Student: The target is the tRNA threonylcarbamoyladenosine biosynthesis protein TsaE from Pseudomonadota: MVHSPDVTAVFSLPDEAATQLLGETLAPLLQPGLVIFLEGDLGAGKTTLSRAMIRALGHRGSVKSPTYSLVEVYVISSLYLYHFDFYRFESPEEFFDAGFDEYFNDSAICLVEWPERAQGCLPPPDLRLRLHHAGLGRILEAVADTPQGQACLNALIPAMGADNSSDTPAPR

The starting nanobody, numbered sequentially along its chain, is: EVQLQASGGGLVQAGGSLRLSCAASRSDDEIVYWGWYRQAPGKQRELVASIMDDGSTYYPDSVKGRFAISRDNAENTVYLQMNSLKPEDTAVYYCNTVDENFRQFWGQGTQVTVSS

Predicted structure:
């Protein structure tokens, strides 16, 4: 088996509309079975990004924060999407007692906010999206850890290339 | 407007260490993100370390514990300390920045070759 290096990209997100656009652009590239970690401090845009993806996949109702339940479930046609927020997560026992390990399966997409709070309980991600505050905007560092995550990120990079990622040519 | 000069590459034996540096030219806009990337021939470019203006850092698992990124704000320079080098670390290493106006800049690469 050939081990590939991680695929990475940095996206400049000057405002909330740019964060929403990235989520809308990424959503159609997702496949069932993907695990996506959303990392960053409070207010960094994780929920804005999650909401944009959920709506772009076809969800028409409100997108509620999973603050109390740790998870919100969306069924969009035949696709299951689980939106986790582990900010208030207290113990590994809570994870397994709730059966959250079963939510990570080949038929579902998992969007996981605050994955570091559930370290040790979660499967490895296919894609990590790390959001950082930068003045009024954000910088998003994307790392694809698996071939499935790499396929998503490789498609996302050119799709975003006209907007805010091309001030200087990348190395040859 | 930012020009980046990466240096410090070279040939090193497996298990050795190198320190890369990347100096950014003076600009009116402050840099809020520094990244080190590497690319071996025929391979995709990959991130090996990054640091934000708030000091937060990131390392992929392939280099975590072996590589360390740091900044010298006075010299407008970022460093990559590479320890316990392996042949698979052989690549051209590039630095990358994003400024406060969200413009992205890339430096010319510096070759790192790790022999067994």
């Amino acid at each position: 088996m050939v081990h590939s290096p991680d695929v990475t990209a940095v996206f400049s997100l000057p405002d909330e509309a740019a964060t929403q656009l990235l989520g809308e652009t990424l959503a159609p590239l997702l496949q069932p079975g993907l695990v996506i970690f959303l990392e960053g401090d409070l207010g960094a845009g994780k929920t804005t990004l999650s909401r944009a993806m959920i709506r772009a996949l076809g969800h028409r109702g409100s997108v509620k924060s999973p603050t109390y339940s740790l998870v919100e479930v969306y069924v969009i046609s035949s696709l299951y999407l689980y939106h986790f927020d582990f900010y208030r997560f207290e113990s590994p026992e809570e994870f397994f007692d709730a059966g959250f390990d079963e939510y990570f399966n080949d038929s579902a997409i998992c969007l996981v906010e605050w994955p570091e709070r559930a370290q040790g309980c979660l499967p490895p991600p296919d894609l990590r999206l790390r959001l950082h505050h930068a003045g009024l905007g954000r910088i998003l560092e994307a790392v694809a850890d698996t071939p499935q995550g790499q396929a998503c990120l490789n498609a996302l990079i050119p799709a975003m290339g006209a907007d805010n990622s091309s001030d200087t040519p990348a190395p040859r | 407007e930012v020009q980046l000069q990466a240096s410090g590459g070279g040939l090193v034996q497996a298990g050795g260490s190198l320190r890369l540096s990347c100096a950014a030219s003076r600009s009116d806009d402050e840099i809020v993100y520094w990244g080190w990337y590497r690319q071996a021939p025929g391979k995709q470019r990959e991130l090996v370390a990054s640091i934000m203006d708030d000091g937060s850092t990131y390392y992929p698992d392939s280099v975590k514990g072996r590589f360390a990124i740091s900044r010298d704000n006075a010299e407008n320079t970022v460093y990559l300390q590479m320890n316990s080098l392996k042949p698979e670390d052989t690549a051209v290493y590039y630095c990358n920045t994003v400024d406060e106006n969200f413009r992205q800049f890339w430096g010319q690469g510096t070759q790192v070759t790790v022999s067994s």

All structures and effects of substitutions here are computed predictions, not measurements.

Do Tyr58 to Asn and Val98 to Ile together weaken or strengthen the binder's grip? Tyr58 in CDR2 rests against target Arg130 and Val143, and Val98 in CDR3 against target Ile139.

Tutor: They strengthen the predicted grip, and this mutant becomes the baseline. Asn58 hydrogen bonds to target Arg130 and Glu141, while Ile98 reaches target Val10 as well as Ile139. Binder Gln104 loses its hydrogen bond to the Val10 backbone. Better polar pairing or extra hydrophobic contact may explain the gain, but their effects cannot be separated.

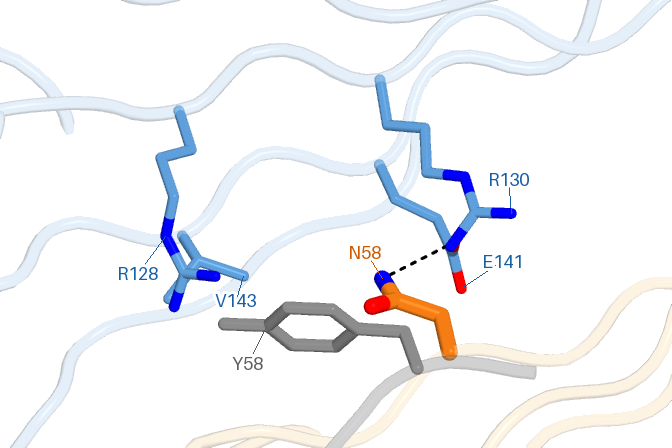
Tyr58 to Asn near target Arg130, Glu141 and Val143, with the old side chain gray, the new one orange and target residues blue. In every panel, a dashed line is a polar contact in that particular model; a bond that most other predictions lack is treated as absent in the text.

Student: Could Asn58 to Asp give a tighter hold, given those hydrogen bonds to target Arg130 and Glu141?

Tutor: No, the modelled hold is looser, so Asn58 stays. The mutant has no reliable bound position. Aspartate might suit Arg130, but its negative charge probably repels Glu141, to which it can no longer donate a hydrogen bond.

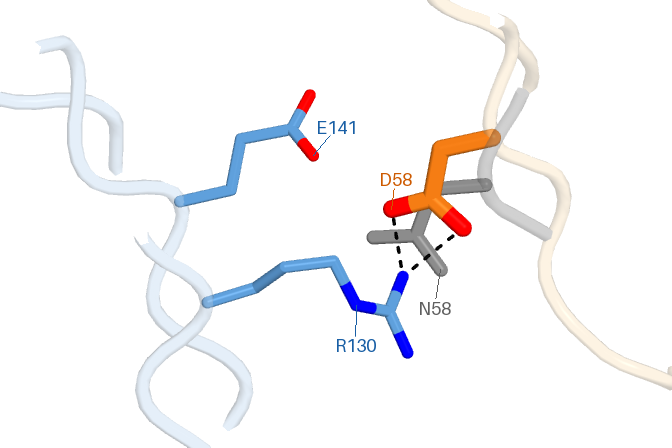
Asn58 to Asp beside target Arg130 and Glu141.

Student: Are Ile98 to Leu and Phe102 to His likely to harm binding? Ile98 touches target Val10 and Ile139. Phe102, also in CDR3, makes a backbone hydrogen bond to target Ser12 and nestles among residues including Leu13, Pro14, Ala134 and Ile139.

Tutor: Yes, they are predicted to be very harmful, and neither is kept. No convincing complex emerges. Histidine may be too polar for that largely nonpolar patch, or leucine's branching may fit poorly.

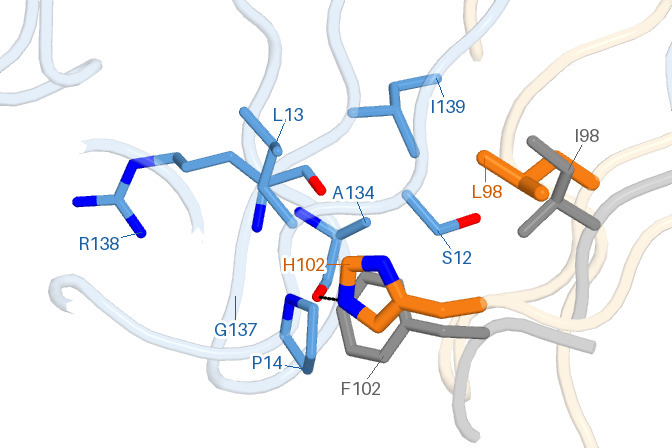
Phe102 to His and Ile98 to Leu, with target Ser12, Pro14, Ala134 and Ile139.

Student: Ser50 to Phe, Met52 to Tyr and Ser56 to Tyr in CDR2: good idea or bad? Ser50 hydrogen bonds to target Glu141, Met52 lies against target His132 and Ile139, and Ser56 grazes His132.

Tutor: Bad idea; predicted binding drops sharply, and the baseline stands. The binder cannot be placed with confidence. Three neighbouring rings may crowd the interface, though no single one can be blamed.

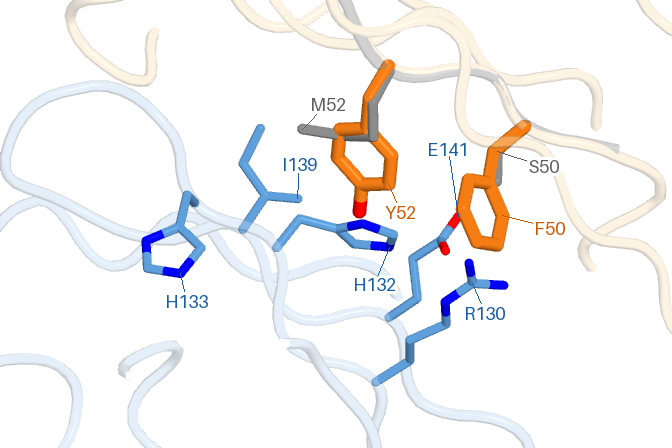
Met52 to Tyr and Ser50 to Phe, laid onto the baseline pose near target His132, Ile139 and Glu141.

Student: Does Ser50 to Ile alone reduce binding? It replaces the hydroxyl that bonds to target Glu141.

Tutor: Yes, it greatly reduces predicted binding, so Ser50 remains. There is no dependable pose to inspect, but isoleucine cannot make that hydrogen bond and would probably put nonpolar bulk beside a charged group.

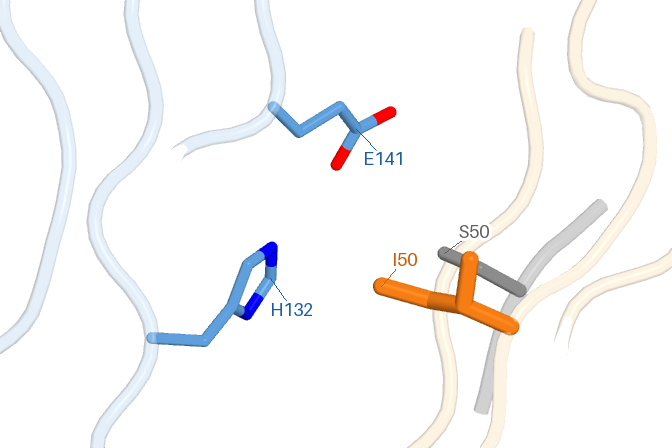
Ser50 to Ile near target His132 and Glu141.

Student: Does Tyr33 to Leu weaken or strengthen the grip? This CDR1 tyrosine contacts target Val10, Ile139 and Glu141, and hydrogen bonds to the last.

Tutor: It weakens the computed grip severely and is discarded. The binding arrangement becomes uncertain. Tyrosine probably does two jobs, covering hydrophobic residues with its ring and pairing its hydroxyl with glutamate, and leucine lacks both the reach and the hydroxyl.

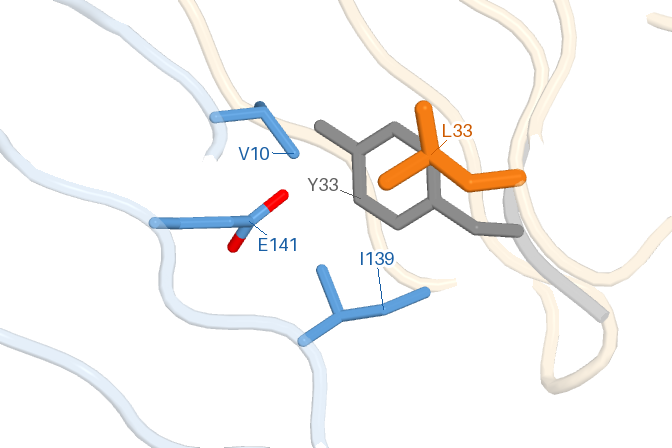
Tyr33 to Leu with target Val10, Ile139 and Glu141.

Student: Could Gln104 to Leu tighten the hold? In the baseline, this CDR3 glutamine leans on target Ser166.

Tutor: No, a looser hold is expected, so Gln104 stays. Leu104 only brushes target Ser165. Elsewhere, binder Arg45 gains contact with target Pro169, and binder Ile98 with target Ser12, so the contacts do not clearly explain the decline.

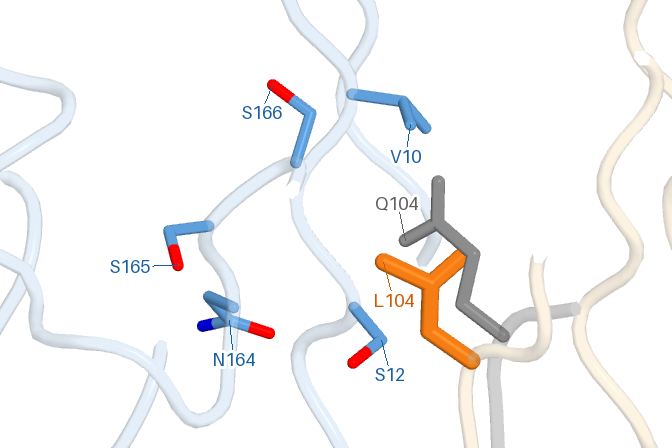
Gln104 to Leu near target Val10, Ser12, Ser165 and Ser166.

Student: Is Met52 to Leu with Gln104 to Asn likely to be harmful? The methionine touches target His132 and Ile139, and the glutamine target Ser166.

Tutor: Yes, the predicted harm is large, and both are dropped. No trustworthy pose results. Each substitution keeps similar chemistry but shortens the side chain, so lost reach at either position could be responsible.

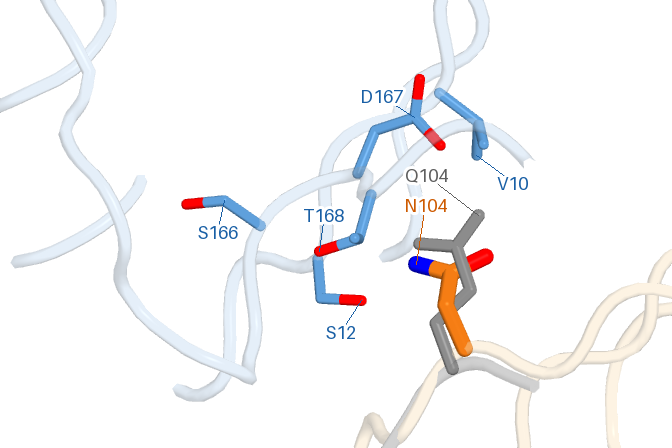
Gln104 to Asn near target Ser166, Asp167 and Thr168.

Student: Asn96 to Tyr: good or bad for binding? This CDR3 residue makes only glancing contact with target Val10.

Tutor: Bad; modelled binding falls steeply, and Asn96 is retained. The complex is poorly defined. There may be no room for a ring, even though the asparagine hardly meets the target.

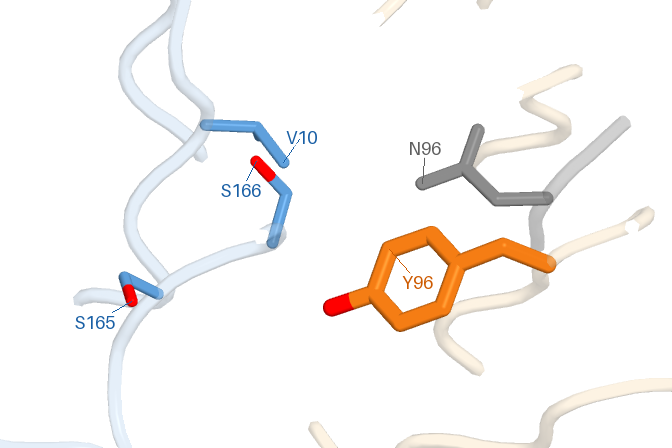
Asn96 to Tyr with target Val10, Ser165 and Ser166.

Student: Does Asn96 to Arg, at that same light contact with target Val10, reduce binding?

Tutor: Yes, by a wide margin in the prediction, so the baseline is unchanged. Again the binder finds no clear placement. Since both a ring and a long charged chain fare badly, this position may need something compact.

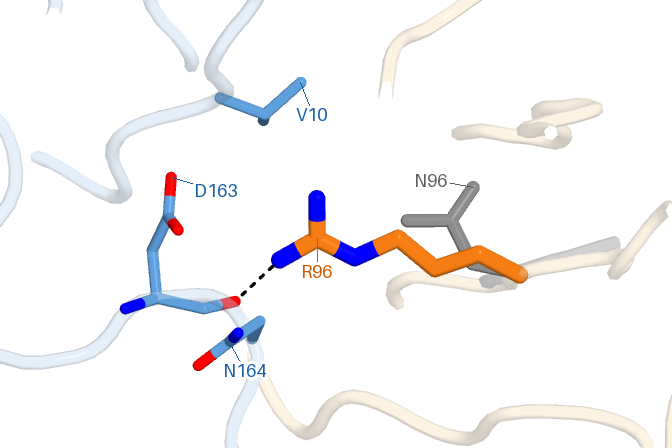
Asn96 to Arg with target Val10, Asp163 and Asn164.

Student: Do Ser56 to Glu and Gln104 to Val weaken or strengthen the grip? Ser56 just reaches target His132, while Gln104 sits against target Ser166.

Tutor: They greatly weaken the predicted grip, and neither carries forward. Without a reliable structure, the cause is unclear. Losing glutamine's polar end may matter, as it may with Leu104, but so could the new charge at position 56.

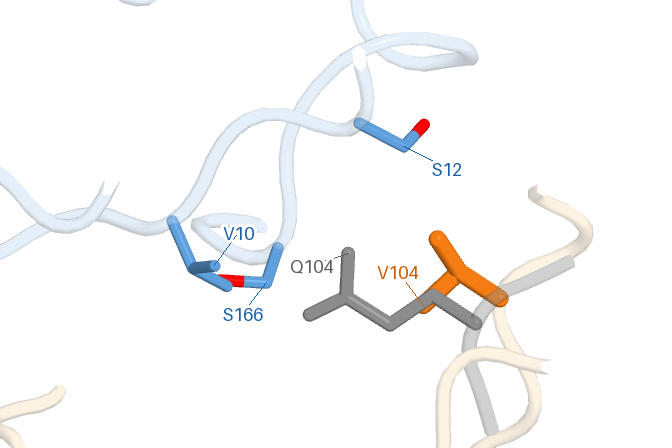
Gln104 to Val near target Val10, Ser12 and Ser166.

Student: Could Ser50 to Ala give a tighter hold? It trims the side chain that hydrogen bonds to target Glu141.

Tutor: No, the computed hold is far looser, and serine stays. No credible pose appears. Alanine adds no bulk, so this mutant and the isoleucine one together suggest that the hydroxyl itself matters.

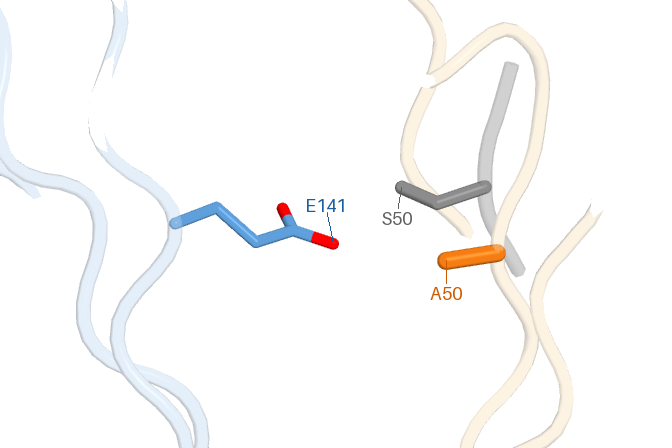
Ser50 to Ala beside target Glu141.

Student: Is Val32 to Phe likely to harm binding? This CDR1 valine only skims target Ala134 and Ile139.

Tutor: No, it is predicted to be beneficial, and it joins the baseline. Phe32 settles against target Ala134 and Gly135, although binder Phe102 loses contact with target Arg138. Alanine and glycine leave the target loop's backbone exposed, and a flat ring probably covers it better than a short valine.

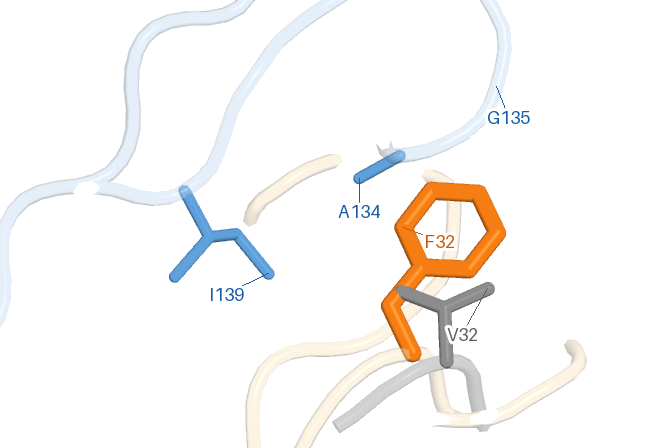
Val32 to Phe with target Ala134, Gly135 and Ile139.

Student: Met52 to Phe, where methionine lies against target His132 and Ile139: good idea or bad?

Tutor: Good idea; predicted affinity rises, making this the new baseline. Phe52 keeps both contacts and adds target Glu141, while binder Asp54 and Ser56 gain hydrogen bonds to His132. The rigid ring may fill the space better and help seat the rest of CDR2.

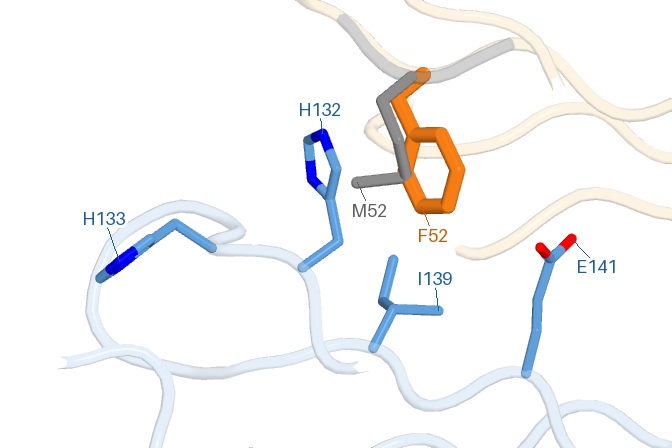
Met52 to Phe among target His132, His133, Ile139 and Glu141.

Student: Does combining Phe32 to Tyr, Asp99 to Leu and Glu100 to Ser reduce binding? Phe32 covers target Ala134 and Gly135, and the two CDR3 acids have no consistent target contact.

Tutor: No, it increases predicted binding, and all three enter the baseline. Tyr32 touches the same residues, and Leu99 and Ser100 still make no lasting contact, so the contacts leave the gain unexplained. Removing two negative charges might help, but that is untested on its own.

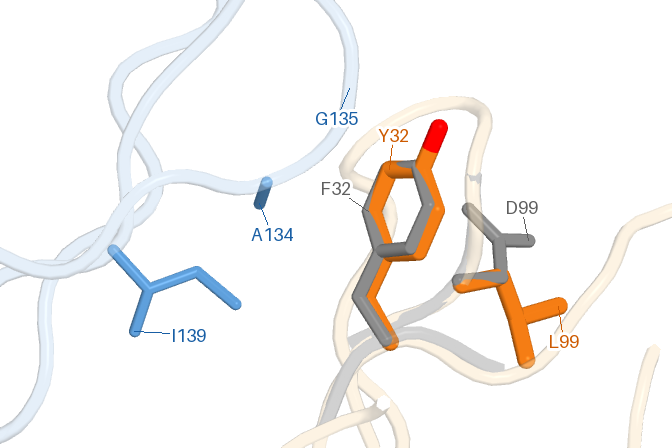
Phe32 to Tyr and Asp99 to Leu, with target Ala134, Gly135 and Ile139.

Student: Do Phe52 to Leu, Asn58 to Arg and Phe102 to Pro weaken or strengthen the grip? Phe52 touches target His132, Ile139 and Glu141. Asn58 rests on target Arg130 and bonds to Glu141. Phe102 has its backbone bond to target Ser12 and contacts Ser12 through Pro14, Ala134 and Gly137.

Tutor: They weaken the modelled grip drastically, and none is kept. Leu52 touches target Arg130 and His132 but loses Ile139 and Glu141, and the binder's hydrogen bonds to His132 vanish. Arg58 forms salt bridges with target Glu39 and Glu141, yet sits near the target's positive Arg128 and Arg130. Pro102, which has no backbone NH, loses the Ser12 bond. These costs together probably outweigh the new contacts.

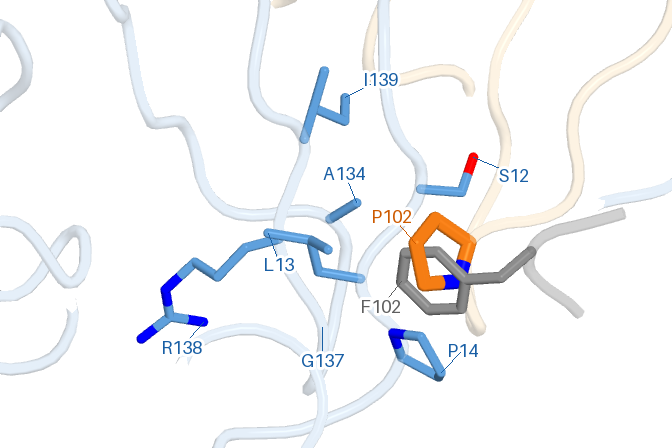
Phe102 to Pro near target Ser12, Leu13, Pro14 and Ala134.

Student: Could Ser50 to Pro, Phe52 to Trp and Phe105 to Ile tighten the hold? Ser50 bonds to target Glu141, Phe52 meets target His132, Ile139 and Glu141, and Phe105 in CDR3 brushes target Ser166 through Thr168.

Tutor: No, a much looser hold is predicted, so the baseline stands. The binder shifts on the target. Trp52 adds target Val10, but Pro50 scarcely reaches Glu141, Ile105 has no stable contact, and binder Tyr33 loses both Ile139 and Glu141. Disrupted hydrogen bonding around Glu141 is a plausible cause, though it cannot be assigned to one substitution.

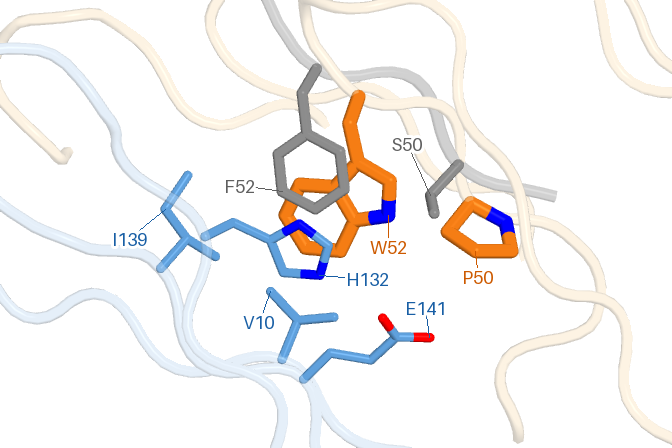
Phe52 to Trp and Ser50 to Pro, with target Val10, His132, Ile139 and Glu141.

Student: Which design comes out best overall?

Tutor: The one carrying Val32 to Tyr, Met52 to Phe, Tyr58 to Asn, Val98 to Ile, Asp99 to Leu and Glu100 to Ser. It is predicted to bind far better than the starting nanobody, with a confidently modelled interface.

Its sequence is: EVQLQASGGGLVQAGGSLRLSCAASRSDDEIYYWGWYRQAPGKQRELVASIFDDGSTNYPDSVKGRFAISRDNAENTVYLQMNSLKPEDTAVYYCNTILSNFRQFWGQGTQVTVSS

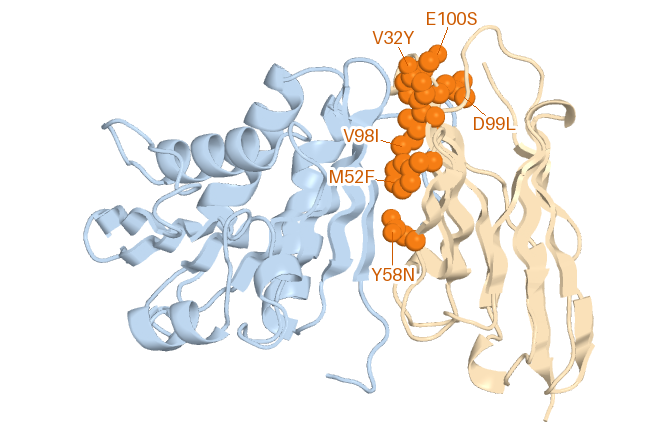
The whole final complex, with the target pale blue, the binder pale orange and side chains that differ from the start as orange spheres.

Student: What does this target want from a binder?

Tutor: The predictions favor neutral hydrogen bond donors around target Glu141, supplied by binder Tyr33, Ser50 and Asn58. They also favor aromatic rings at binder position 32, over target Ala134 and Gly135, and at position 52, where phenylalanine meets target His132 and Ile139 while binder Asp54 and Ser56 bond to the histidine.

Binder Ile98 adds hydrophobic contact with Ile139, and Phe102 supplies a ring and a backbone bond at target Ser12, though neither position is tested alone. Binder Gln44 and Leu47 extend the interface to target Val7, Thr8 and Asn154, while other framework residues meet the target's tail.

The predictions argue against removing the hydroxyl at binder position 50, putting leucine at 33 or 104, placing a negative charge at 58, or adding bulk at 96. Proline at 50 or 102 is also suspect, because it cannot donate the hydrogen bonds those positions appear to supply.